A binder to this site on the methyltransferase domain-containing protein from Cytobacillus firmus had to satisfy two chemistries at once: the backbone hydrogen-bonding groups of an exposed strand edge, and the largely nonpolar side chains around it, interspersed with lysines. Every statement about binding here rests on a predicted score for a computed structure, not on measurement.

Target sequence: MESDLFRLLHEKISAVIDTYSADSDTPAFILDAGCGEGSHLEKILGNSRNRTLTGIGLDLSKAGIAQAAKRYKQSIWLVGDLAKSPLADHSMNVILNIFSPSNYKEFKRILVPDGLIIKVVP

Starting 68-residue minibinder: MDDALEALIEKLKKNGFVFVLEDDDEEGEEARDLGFVSLRAPIGDDLSLYVFRDKSEDEVRRILEEAQ

In the starting model, the binder's second strand paired with target Ile117, Lys119 and Val121. Its first helix lay against target Val16, Thr19 and Tyr20, and its second covered target Tyr104. A script chose the replacements, all in the binder, and each step was compared with the working design, the best so far.

In step 1, Ser48Asn/Leu49Asn/Tyr50Trp came out far behind in the prediction. Binder Ser48 and Tyr50 had made backbone hydrogen bonds to target Val121 and Lys119, while Leu49 lay against target Ile118. The variant could not be placed reliably. A polar amide facing that isoleucine may have been costly, but its neighbours changed too.

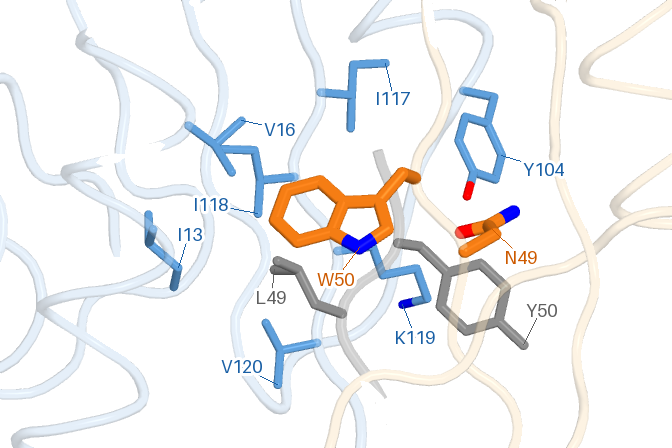
Tyr50Trp and Leu49Asn near target Ile118, Lys119 and Val120, with old side chains gray, new ones orange and target residues blue. The close-ups each come from a single predicted structure, whose polar contacts are dashed; only those that persist from model to model count as bonds in the text.

Step 2, Leu8Asn/Ser48Ala/Tyr50Glu, was strongly disfavored by the calculation. No dependable binding arrangement emerged. Binder Leu8 had rested on target Thr19 and Tyr20, and Tyr50 on target Val121, so exchanging both for polar residues plausibly stripped away nonpolar cover.

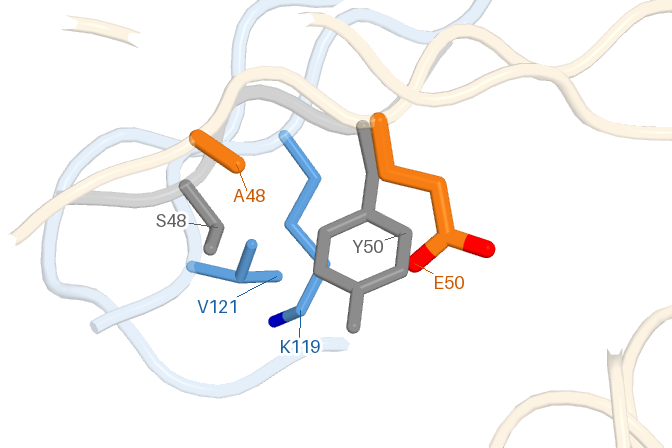
Tyr50Glu and Ser48Ala with target Lys119 and Val121.

Predicted affinity was higher with Leu49Ile/Arg53Ala/Lys55Asn in step 3, and this became the working design. Ile49 kept leucine's contact with target Ile118 and added target Lys12 and Val120. Ala53 gave up arginine's hydrogen bond to the target Asp114 backbone, and position 55 remained out of steady contact. Isoleucine's wider reach and preference for strands may have helped, though it was not tested alone.

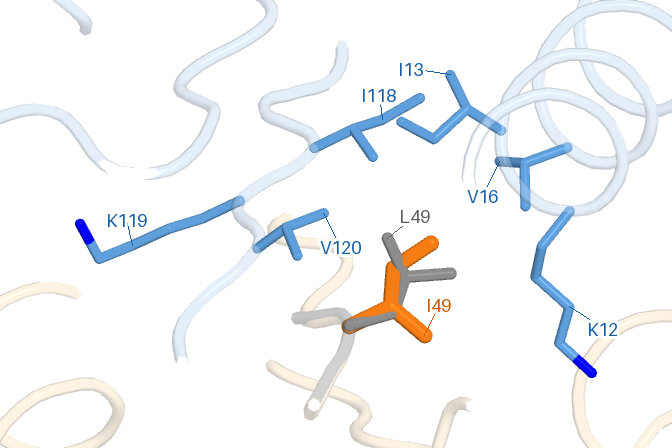
Leu49Ile among target Lys12, Ile118 and Val120.

Leu12Ile/Tyr50Asn/Asn55Ser, in step 4, was far inferior by the score, and its position on the target was uncertain. Binder Leu12 had touched target Val16, and Tyr50 had lain over target Val121. Losing the aromatic ring, or putting a beta-branched residue in the first helix, could have been responsible.

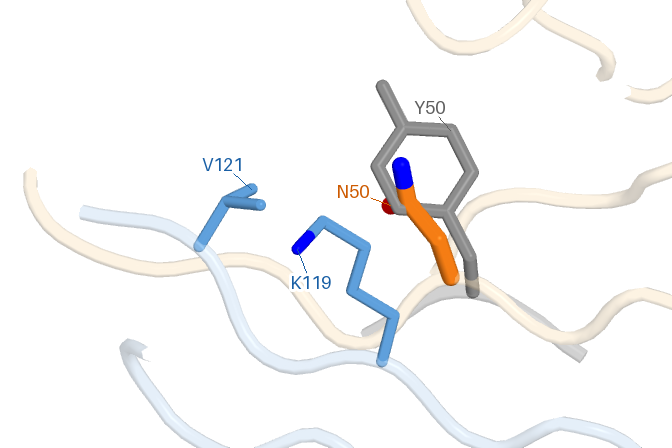
Tyr50Asn beside target Lys119 and Val121.

In step 5, Leu34Ile/Leu47Tyr was predicted to destabilize the complex. Ile34, in the second helix, retained leucine's contacts. Tyr47, on the pairing strand, still met target Phe99 and Pro122 but traded target Leu5 and Val120 for Phe6, suggesting that the ring fitted this nonpolar patch less well.

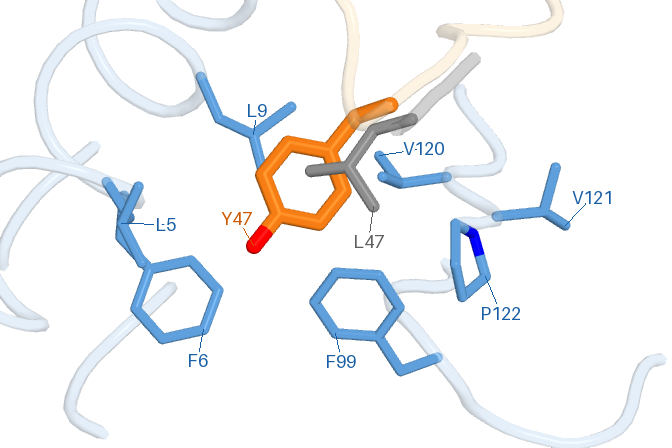
Leu47Tyr among target Leu5, Phe6, Phe99, Val120 and Pro122.

Leu34Gln/Phe52Ile came out ahead in the prediction at step 6 and was carried forward. Gln34 kept the backbone hydrogen bond to target Lys108, and Ile52, like phenylalanine, touched target Tyr104, Ile117 and Lys119. These unchanged partners did not explain the gain. Elsewhere, binder Lys11 formed a salt bridge with target Asp23 and binder Phe36 reached target Tyr104, although the Ser48 backbone bond lapsed.

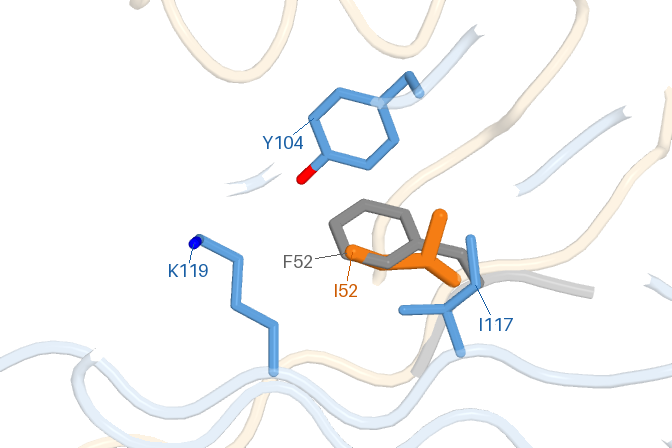
Phe52Ile against target Tyr104, Ile117 and Lys119.

Step 7, Glu27Asp/Glu66Gln, left predicted affinity about the same and was not retained. The shorter Asp27, in the second helix, made a salt bridge to target Lys119 and a hydrogen bond to target Tyr104, while position 66 had no lasting contact. Lost contacts from binder Lys11 and Leu12 may have offset any benefit.

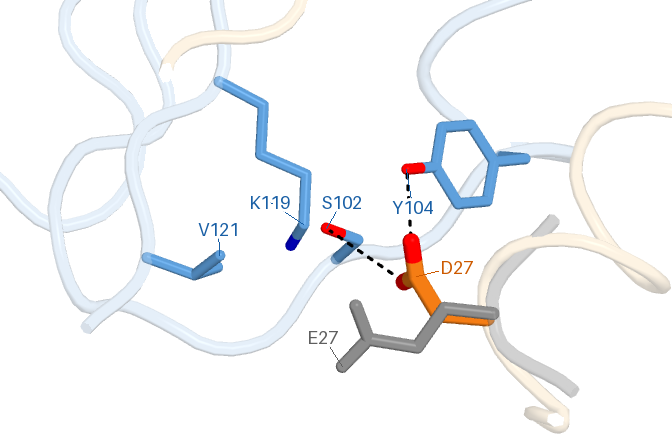
Glu27Asp near target Tyr104 and Lys119.

The calculation heavily disfavored step 8, Phe17Lys/Glu30Phe, and found no convincing placement for it. Binder Phe17, in a loop, had covered target Lys12, Ala15 and Val16, and Glu30 had leaned on target Tyr104. Lysine at 17 would replace a nonpolar ring with a positive charge beside a target lysine, a plausible but unisolated cause.

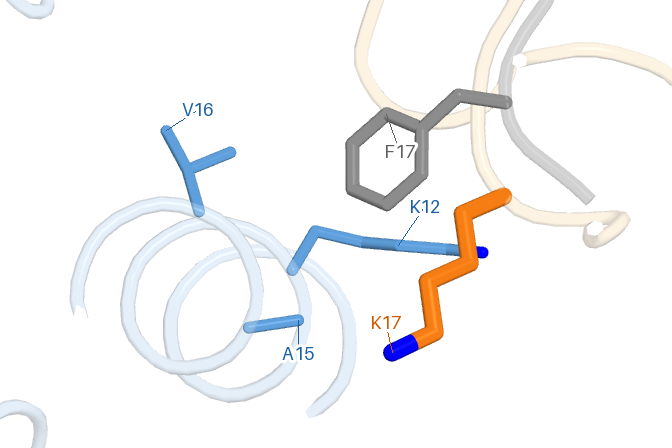
Phe17Lys, laid onto the earlier design's pose, with target Lys12, Ala15 and Val16.

With Phe36Val/Leu47Gln in step 9, predicted affinity was much lower. The smaller Val36, on the first strand, no longer reached target Leu111 or Ile117. Polar Gln47 only grazed target Leu5, Leu9 and Phe99, and the binder shifted. Both positions appeared to have lost useful hydrophobic contact.

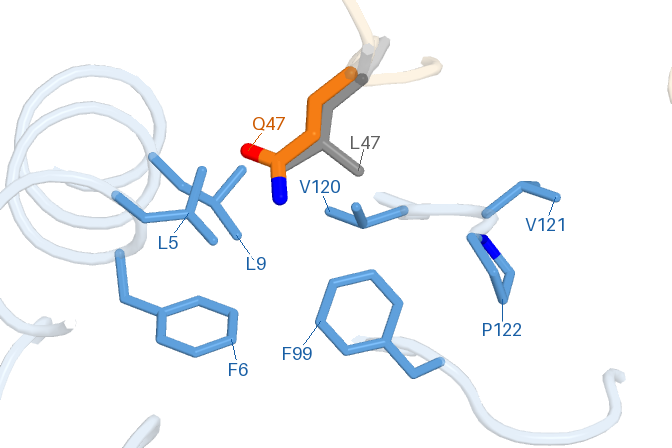
Leu47Gln near target Leu5, Leu9 and Phe99.

Step 10, Tyr50Phe/Ile52Phe/Ile63Val, fell far behind in the prediction. Both phenylalanines preserved their backbone bonds, and position 63 stayed clear of the target. Phe50 lost side-chain contact with target Lys119, binder Phe36 left target Tyr104, and binder Ile49 left target Lys12. These modest changes hardly accounted for the drop, especially as earlier working designs had carried Phe52.

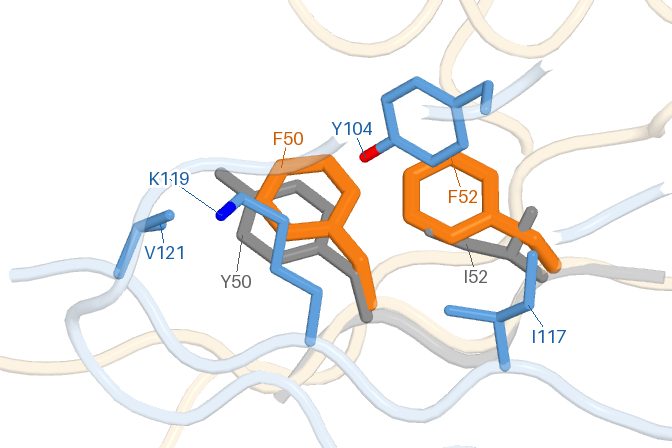
Ile52Phe and Tyr50Phe with target Tyr104, Ile117, Lys119 and Val121.

Glu30Arg/Ile49Met/Asp54Glu, in step 11, was level with the working design by the score and was set aside. Arg30 still lay against target Tyr104 despite the reversed charge, and Glu54 kept the salt bridge to target Lys108. Met49 touched target Val16 and Ile118 instead of Leu9, Lys12 and Ile13, apparently an even exchange of nonpolar contacts.

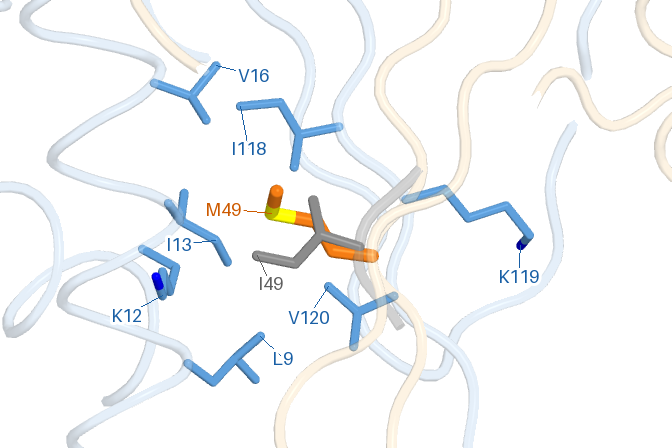
Ile49Met among target Leu9, Lys12, Ile13, Val16 and Ile118.

In step 12, Asp54Pro/Glu59Lys was predicted to stabilize the complex and was adopted. At the end of the pairing strand, Pro54 exchanged the salt bridge with target Lys108 for contact with target Leu111, and binder Ser48 regained its backbone bond to target Val121. Proline may have stiffened the strand's end, but Lys59, though not in steady contact, could also have contributed.

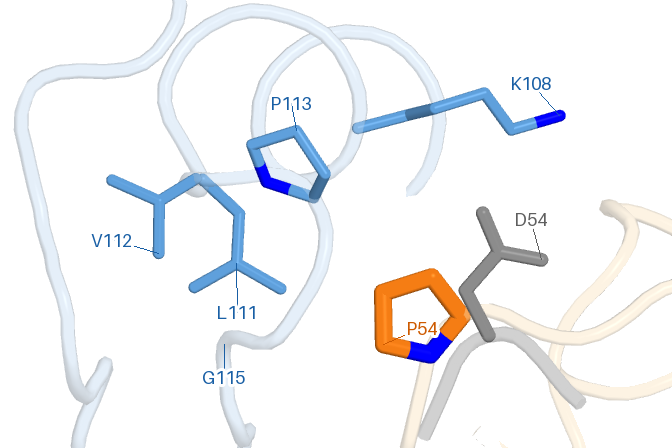
Asp54Pro near target Lys108 and Leu111.

Step 13, Leu12Ala/Glu27Arg, proved markedly inferior by the score, with no trustworthy model of the complex. Binder Leu12 had covered target Val16 and Thr19, and Glu27 had bonded to target Tyr104 and Lys119. Alanine would leave a gap, and arginine might repel the lysine.

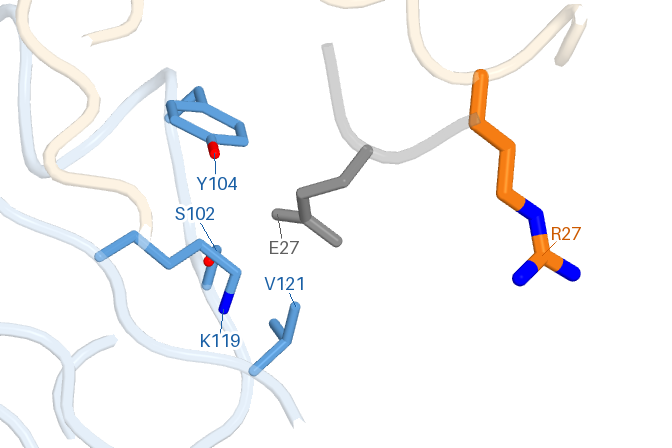
Glu27Arg, laid onto the earlier design's pose, with target Tyr104 and Lys119.

Predicted affinity was lower for Asp46Leu/Leu47Met in step 14. Leu46 settled on target Leu5, which the loop aspartate had only brushed, and Met47 kept target Leu5, Leu9 and Phe99. The local contacts offered no explanation, although methionine's flexibility might have carried a cost.

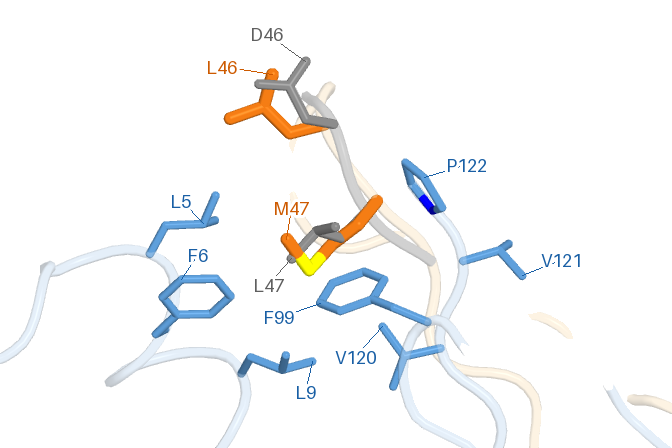
Leu47Met and Asp46Leu near target Leu5, Leu9 and Phe99.

In step 15, Leu8Glu/Leu47Ile was sharply disfavored by the calculation, and its binding arrangement was unresolved. Binder Leu8 had lain against target Thr19, Tyr20 and Leu116, where a carboxylate would probably be poorly solvated. Isoleucine might also have fitted target Leu5, Leu9 and Phe99 less well than leucine.

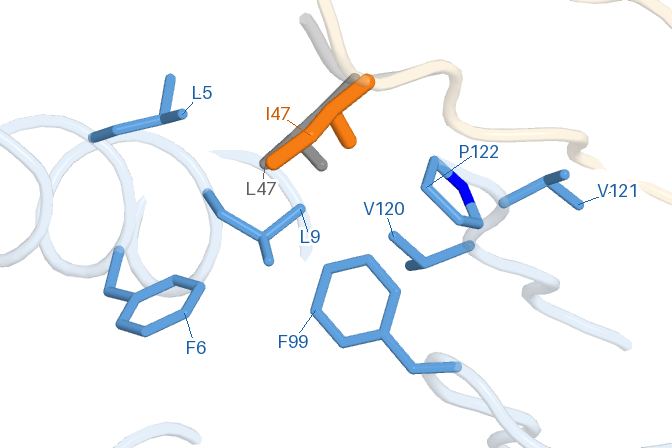
Leu47Ile with target Leu5, Leu9 and Phe99.

Glu27Leu/Asp46Gly, in step 16, made little difference to the prediction and was not kept. Leu27 lost the bonds to target Lys119 and Tyr104 and only skimmed the tyrosine, while Gly46 made no persistent contact. The salt bridge therefore seemed dispensable, so its loss alone was unlikely to explain step 13.

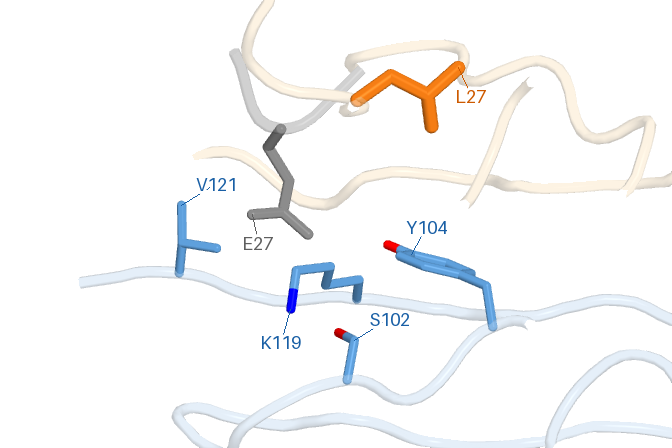
Glu27Leu near target Tyr104 and Lys119.

Step 17, Ala31Pro/Gln34Tyr, came out behind in the prediction. Both positions still touched target Tyr104, and Tyr34 added target Lys105. Binder Asp23 and Asp25 gained salt bridges to target Lys119, but binder Leu12 lost target Val16 and Thr19. Proline may have distorted the second helix and altered how the binder sat.

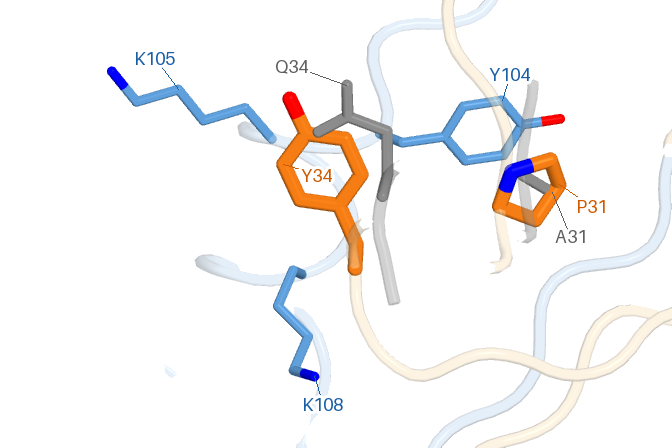
Gln34Tyr and Ala31Pro with target Tyr104, Lys105 and Lys108.

The best design overall was that of step 12, carrying Leu34Gln/Leu49Ile/Phe52Ile/Arg53Ala/Asp54Pro/Lys55Asn/Glu59Lys. It was far superior to the start by the score, and its interface was predicted with confidence.

Final sequence: MDDALEALIEKLKKNGFVFVLEDDDEEGEEARDQGFVSLRAPIGDDLSIYVIAPNSEDKVRRILEEAQ

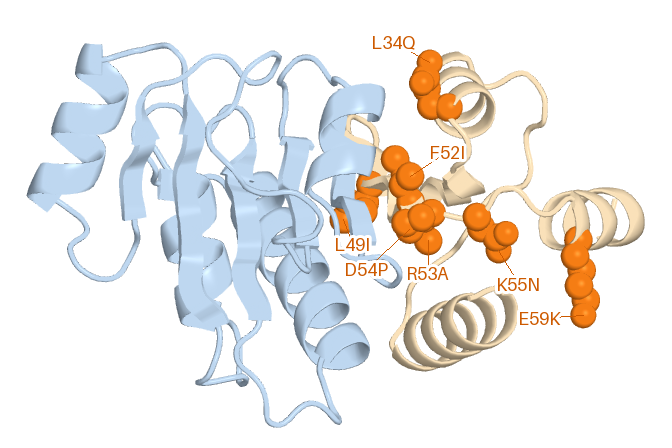
The final complex, with the target pale blue, the binder pale orange and side chains that differ from the start as orange spheres.

Because replacements always came in groups, individual preferences remained inferences. The predictions favored a strand pairing binder positions 48, 50 and 52 with target Val121, Lys119 and Ile117, flanked by hydrophobic side chains. On that strand they favored leucine at 47 against target Leu5, Leu9 and Phe99, isoleucine or methionine at 49, tyrosine at 50, isoleucine at 52 and proline at 54. Around it, they favored binder Leu8, Leu12 and Phe17 on the target helix bearing Val16 and Thr19, and binder Phe36 against target Tyr104 and Ile117.

The salt bridges from binder positions 27 and 54 appeared expendable, and position 30 tolerated either charge. The calculations argued against polar or much smaller residues at the hydrophobic positions, any tested substitute for Leu47 or Tyr50, and possibly arginine at 27 or proline within the second helix.